The starting design was a small helical protein that lay against its target, a CheW-like domain-containing protein from Pseudomonadota, mainly through its third and fourth helices. All structures here were computed, and calculation rather than experiment decided whether a mutation strengthened, weakened or maintained binding.

Starting binder: QSIRELFKEAYDKFEEKGGSEKELVSSEIDILDKYGKDDEVSPVIKELKEIAKSNASDKNLFLMQKVADAIAKAFEQ

Target: MSKRFNLREFQQSVLDRMQAQAAGGGSRVSTLGVQVGDESWLVDMADINEVMSPPPLTRVPLTKPWYCGVANVRGNLYSIVDISLYNGGAEIPHEGQSRVLLLGQKFAFNAGLLVSRVLGLRNATEWERTEQDGKVLLRDGSGQVWHKLEIAQLLQQPEFLQIGA

A model of the two together, with the target as the first chain:
């Protein structure tokens, strides 16, 4: 007994793959440049759901300095993290050019990363890439060094999950 | 009896009865609401209760649990 081939399901599967490639896999402009303190960082656009001004926060007492608090964004609770303080840098002001990167829905919990400012989309496909000890550095055409922020790795760090001081 | 001991009692009852995570998190929030009154804690508890009423999704429950645990630890001094 042969399986009945369903042409509509096949055609829809092909269309879904093409849309996923266009939406998330575009190699030319697939990363967002951000400033974290004095450093330039790249974040995959596929890992970001939204970029917004820092939302109103409710502080949680006796948490790590980098844990800014919680925010209710359209009915969803987000942990807001100062990524500069997390990395041992200076505190990011919650006013001015600072922005929060709300992480994508594919991750196990909702987090927003406070960055010093957003630099815009960058096409790093031809940049010189160096990888050492799991850390990725890229050098652009002007010689500037960019750090790759690997969201999945960040969320798996025990330190990131332990917000209590 | 500390807030952390009350959390442990809530967890033990939850595990014994086979309850839901929503029920456990709700119990922990209720404990904090009753015994954790503090100028810095009360706004957090108010926010958690509001979200629990409007949207008790798995992601919200996860974060509410982490926040409740952090607050309970703070009361250990």
């Amino acid at each position: 007994m042969s399986k009945r081939f369903n042409l509509r399901e096949f055609q829809q599967s092909v269309l879904d793959r093409m849309q996923a490639q266009a939406a998330g896999g575009g190699s030319r402009v697939s990363t967002l440049g951000v400033q974290v303190g004095d450093e330039s960082w790249l974040v995959d656009m596929a890992d970001i759901n939204e970029v917004m001004s820092p939302p109103p926060l409710t502080r949680v007492p006796l948490t790590k300095p980098w844990y800014c608090g919680v925010a209710n964004v359209r009915g969803n609770l987000y942990s807001i993290v100062d990524i500069s303080l997390y990395n041992g840098g200076a505190e990011i002001p919650h006013e001015g050019q600072s922005r929060v990167l709300l992480l994508g829905q594919k991750f196990a919990f909702n987090a927003g990363l406070l960055v010093s400012r957003v630099l815009g989309l960058r096409n790093a496909t031809e940049w010189e890439r160096t990888e050492q000890d799991g850390k990725v550095l890229l050098r652009d055409g002007s010689g500037q060094v960019w750090h790759k922020l690997e969201i999945a790795q960040l969320l798996q760090q025990p330190e990131f999950l332990q917000i209590g001081a | 009896q500390s807030i952390r001991e009350l959390f442990k009692e809530a967890y033990d009852k939850f595990e014994e009865k086979g309850g839901s995570e929503k029920e456990l998190v709700s119990s922990e929030i209720d404990i904090l609401d009753k015994y954790g009154k503090d100028d810095e804690v009360s706004p957090v508890i108010k926010e958690l209760k509001e979200i629990a009423k409007s949207n008790a999704s798995d992601k919200n429950l996860f974060l509410m649990q982490k926040v409740a645990d952090a607050i309970a630890k703070a009361f250990e001094q």

On one side of the site, binder E47 and I51 met the target strand carrying N72, while N55, N60 and L63 engaged the target from G75 to Y78. On the other, binder V44, V67, I71 and A74 rested on the target loop from V60 to L62. Binder K59 and F62 reached a separate loop around target F109. Each mutant was built on, and compared with, the best design so far, the template.

The first mutant combined E47R, L48A and A70I. E47 had hydrogen-bonded to target N72, L48 had grazed target L77, and A70 had leaned on target I163. Computed binding went down sharply, and the binder could not be placed reliably. With three simultaneous mutations, this result alone could not identify the cause.

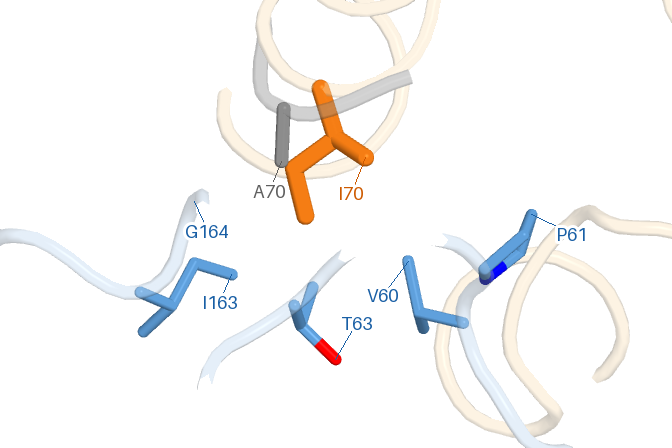
A70I overlaid on the template's pose near target V60, P61, T63, I163 and G164, with the old side chain gray, the new one orange and target residues blue. Dashes in these pictures mark polar contacts in a single prediction; the text goes by what most predictions agree on, which may be fewer bonds.

F62L replaced a helix 4 phenylalanine that lay against target F109. The mutant was far inferior by the score and had no dependable binding mode. Leucine is hydrophobic too, but lacks a broad, flat face, so the pairing of two aromatic rings may have mattered.

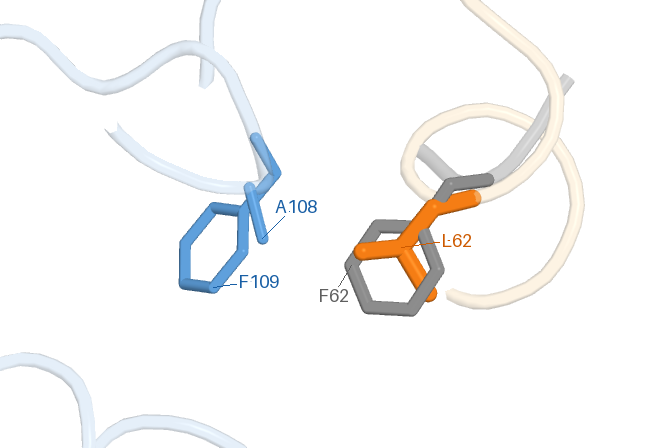
F62L superimposed on the template's pose, beside target A108 and F109.

E40L altered a binder loop residue that touched target P61. Computed binding stayed about level, and the template was kept. Leucine touched the same proline, while binder V44 lost its contact with target V60. Apparently the charge here contributed little, and a greasier side chain offered no net gain.

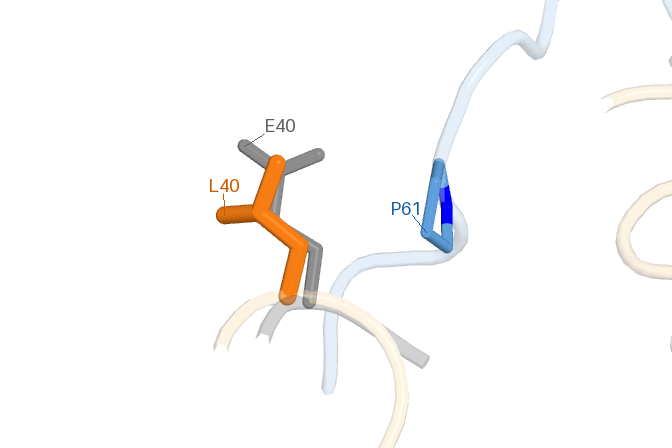
E40L next to target P61.

L48V shortened the helix 3 leucine that only brushed target L77. This mutant was predicted to bind much worse, with no well-defined position on the target. So faint a contact could not explain the loss. Perhaps the leucine supported the binder's own helix packing, which the smaller, β-branched valine would do less well.

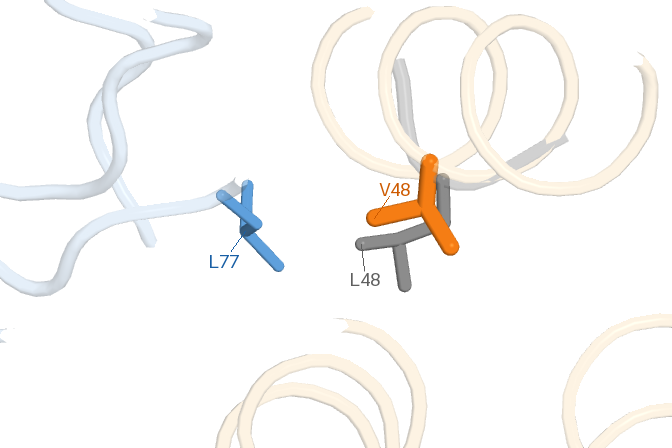
L48V placed on the template's pose, with target L77.

A74L enlarged an alanine near the end of helix 4 that sat against target L62. Computed binding went down. The leucine still met L62 but found no new partner, suggesting that the extra bulk was awkward to accommodate against this loop.

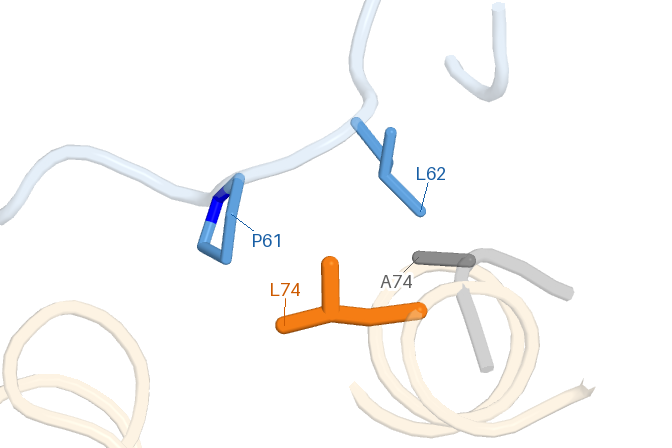
A74L alongside target P61 and L62.

N60D exchanged an amide for a carboxylate early in helix 4, where the asparagine had hydrogen-bonded to the backbone of target G75 and L77. The mutant was superior by the score and became the template. Aspartate kept the L77 backbone bond, and both packed against and hydrogen-bonded to target N76. A carboxylate is a strong acceptor, well suited to backbone NH groups and asparagine amides. That probably outweighed the losses: the bond from this position to G75, the bonds from binder N55 to target G75 and N76, and the contact of binder A70 with target I163.

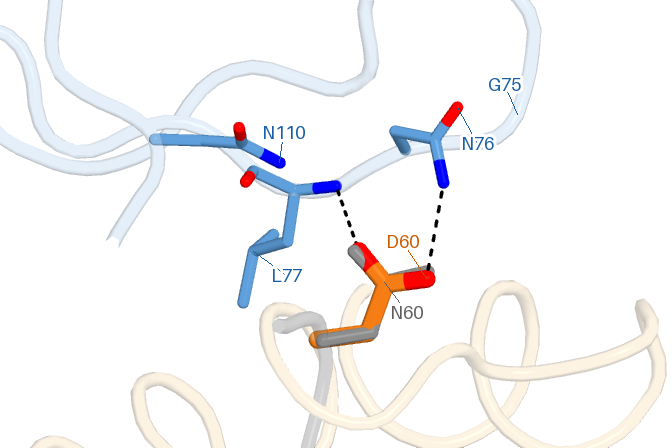
N60D among target G75, N76, L77 and N110.

A74S put a small polar residue in place of the alanine, which in this template touched target P61 and L62. Predicted binding was essentially unchanged, so the mutation was not retained. Serine contacted only L62, and binder K66 gained a hydrogen bond to the backbone of target L161. Taken with the leucine result, this suggested that size mattered more than polarity at position 74.

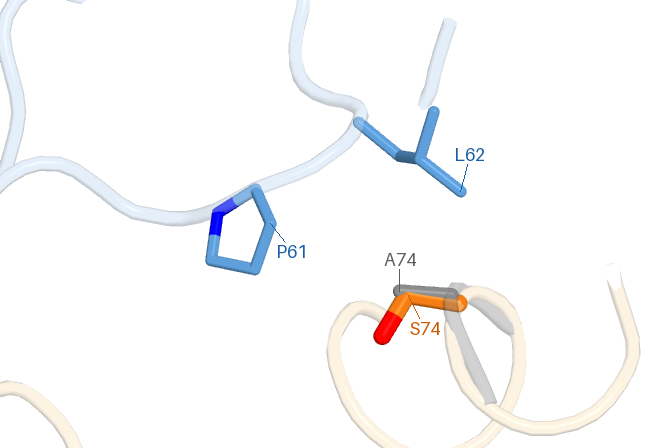
A74S with target P61 and L62.

E40D trimmed one methylene from the glutamate beside target P61. The mutant was comparable by the score, and the template stood. Aspartate still reached the proline. Elsewhere, binder K66 bonded to the target L161 backbone and binder A70 regained target I163, without evident benefit. Position 40 seemed to be a tolerant edge of the interface.

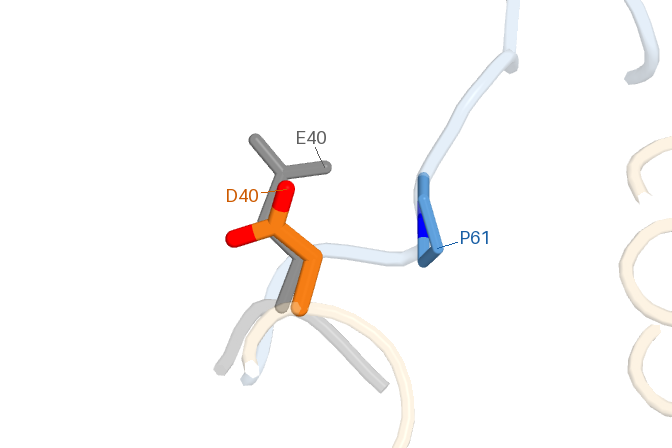
E40D beside target P61.

L48A, now on its own, removed most of the side chain that skimmed target L77. Computed binding fell steeply, and no convincing complex emerged. Both valine and alanine had thus been poor substitutes, consistent with a structural role for the leucine. This mutation might also have been enough to account for the first mutant's result.

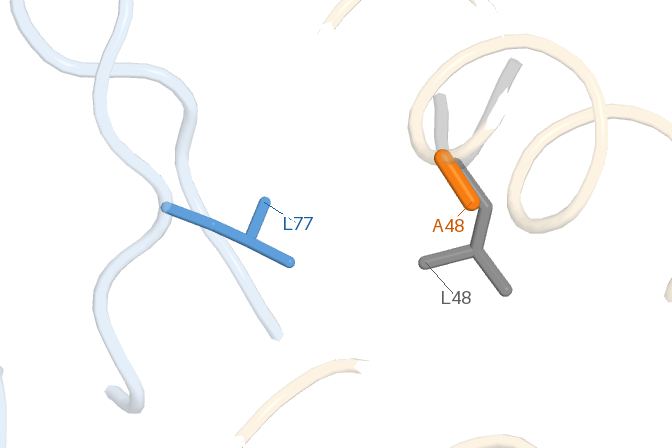
L48A near target L77.

E47L gave up the helix 3 glutamate's hydrogen bond to target N72. The mutant was predicted to bind better and took over as template, carrying N60D with it. Leucine packed against target V70, A71, N72 and L77, and binder S54 gained a hydrogen bond to the target G75 backbone. This strand surface is largely nonpolar, so covering it with leucine was probably worth more than one hydrogen bond from a charged group that is costly to strip of water.

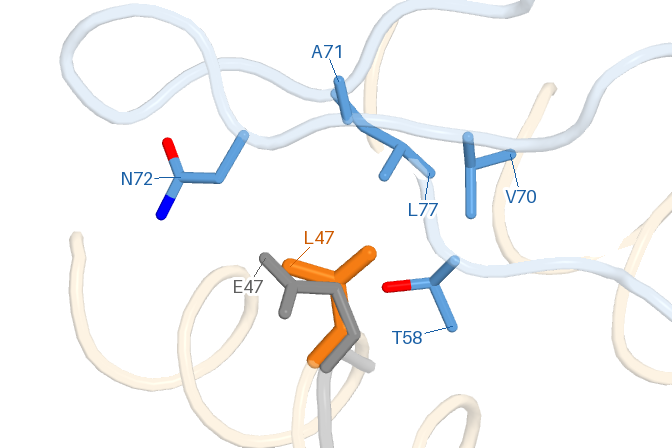
E47L facing target T58, V70, A71, N72 and L77.

E40D, V44L and V67Y were then made together. Binder E40 by now lay at the fringe of target R59 and P61, V44 rested on target T58 and V60, and V67 also met target V60. The combination was inferior by the score. Aspartate made no lasting contact, and leucine kept the valine's partners. The new tyrosine packed against target V60, Y67 and V70 and hydrogen-bonded to target Y67 and S79, while binder V41 settled onto target P61. However, binder I51 lost target N72 and N76, and binder S54 lost its bond to G75. The larger side chains may have levered helix 3 away from the target, though no single mutation could be blamed.

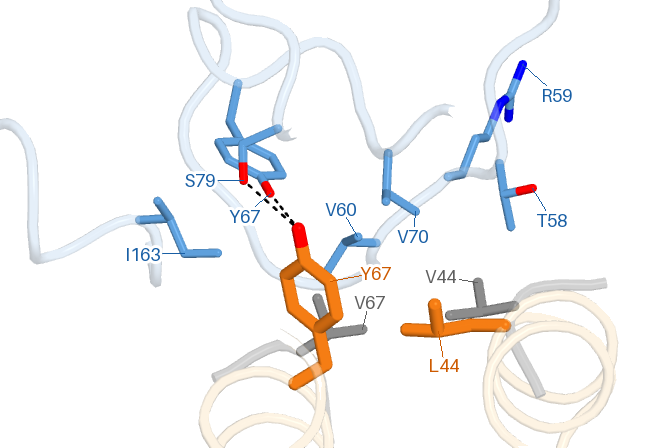
V67Y and V44L amid target T58, R59, V60, Y67, V70, S79 and I163.

K13A removed a helix 1 lysine that had no persistent contact with the target. Computed binding held roughly steady, and the template stayed as it was. Alanine made no contact either, as expected for a position away from the interface.

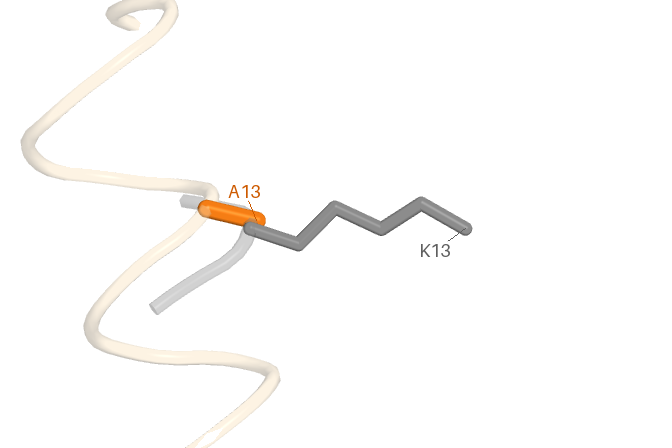
K13A, with no target residue close enough to be drawn.

Another mutant joined S54Y, K59S and V67Y. Binder S54 had bonded to the target G75 backbone, and V67 had touched target V60. K59 had hydrogen-bonded to the backbone of target Q105 and F107 while lying along A108, F109 and N110. The mutant was predicted to bind far worse, and its placement was uncertain. Serine is too short to replace a lysine reaching out to backbone carbonyls, which made K59S a plausible cause, but either tyrosine could also have crowded the interface.

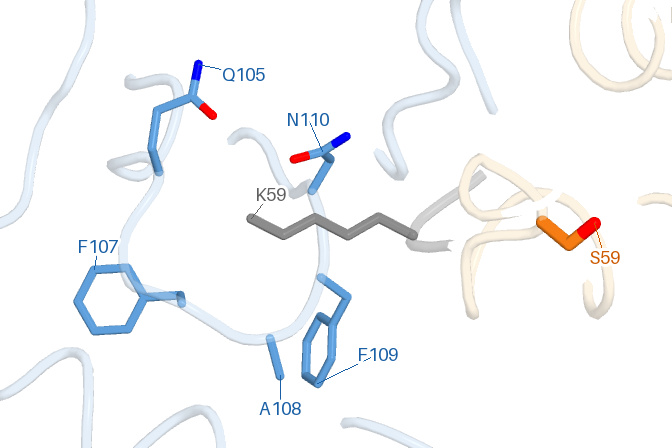
K59S laid onto the template's pose, with target Q105, F107, A108, F109 and N110.

V44M, L48F and S57A came as a set. V44 had packed against target T58 and V60, whereas L48 and the loop residue S57 had made only glancing contact with target L77 and N76, respectively. The set was greatly inferior by the score and gave no trustworthy pose. Given the earlier sensitivity of position 48, the phenylalanine may have fitted poorly there, but its effect was not isolated.

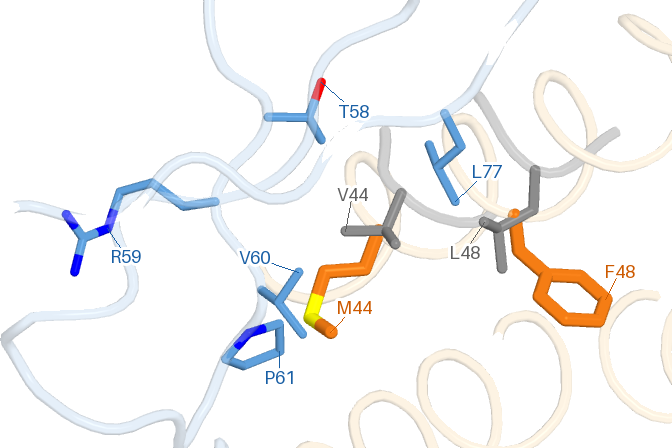
V44M and L48F overlaid on the template's pose, near target T58, R59, V60, P61 and L77.

V41Q made a polar residue of a valine at the start of helix 3 that scarcely reached target P61. Computed binding dropped a long way, leaving no reliable model of the complex. The target contacts did not explain this. The valine may have helped to seat the helix within the binder, a job less suited to a flexible, polar glutamine.

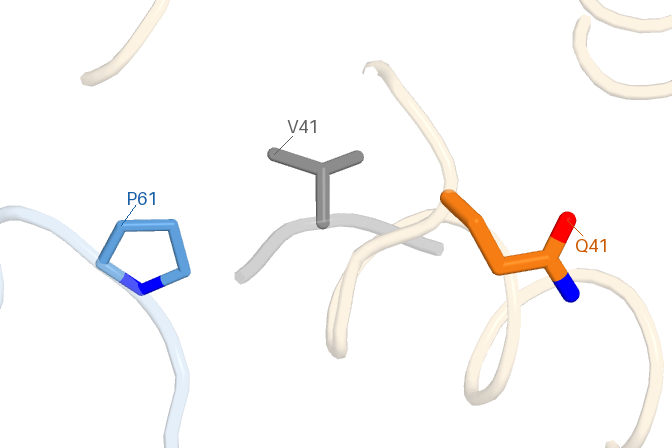
V41Q on the template's pose, beside target P61.

I51V, A70Y and I71V were introduced together. Binder I51 had contacted target N72, N76 and L77, A70 had touched target I163 in this template, and I71 had just brushed target V60. Computed binding went up, and all three mutations were kept. The tyrosine spread across target V60, L62, T63, I163 and G164 and hydrogen-bonded to the G164 backbone. V51 retained N72 and L77, and V71 packed against target P61. Binder A74 shifted from target L62 to P61, and binder V44 lost target V60. A ring bridging two target loops was an attractive explanation, but the two valines may have helped it settle, and the credit belonged to the combination.

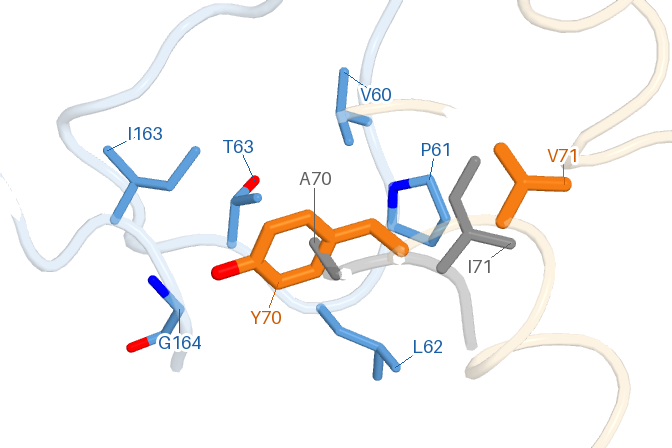
A70Y and I71V against target V60, P61, L62, T63, I163 and G164.

That mutant was the best design of the run. It carried E47L, I51V, N60D, A70Y and I71V, had a confidently modelled interface, and was predicted to bind far better than the starting design.

Final binder: QSIRELFKEAYDKFEEKGGSEKELVSSEIDILDKYGKDDEVSPVIKLLKEVAKSNASDKDLFLMQKVADYVAKAFEQ

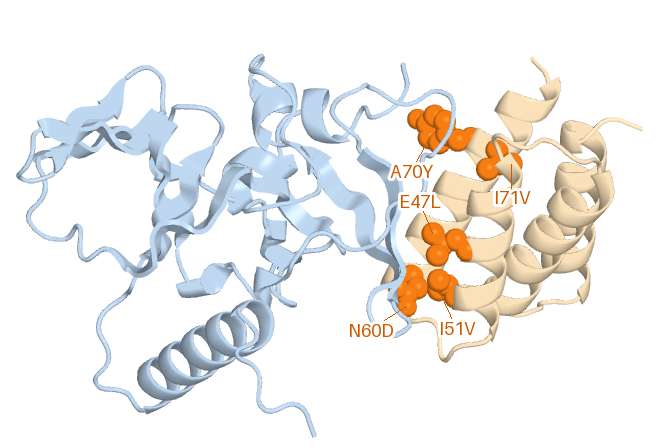
The whole final complex, with the target pale blue, the binder pale orange and the side chains that differ from the start shown as orange spheres.

For this target, the predictions favored nonpolar cover over the strand surface around V70, N72 and L77, supplied by leucine at binder position 47 and supported by binder V51, L63 and M64. Beside that patch they favored precise polar contacts: an aspartate at binder 60 for target N76 and the L77 backbone, with binder S54 bonding to target G75 and the long K59 reaching the backbone of target Q105 and F107. At the target loop from V60 to T63, the preferred arrangement was a tyrosine at binder 70 extending to target I163 and G164, flanked by compact side chains at 67, 71 and 74.

The predictions also argued for leaving binder V41, L48 and F62 alone, although none was a prominent contact in the final interface. They disfavored bulk at binder 74 and the combinations that enlarged 44 or 67, while positions 13 and 40 offered little to gain. Extra contacts tended to pay only when the rest of the binder stayed seated on the target.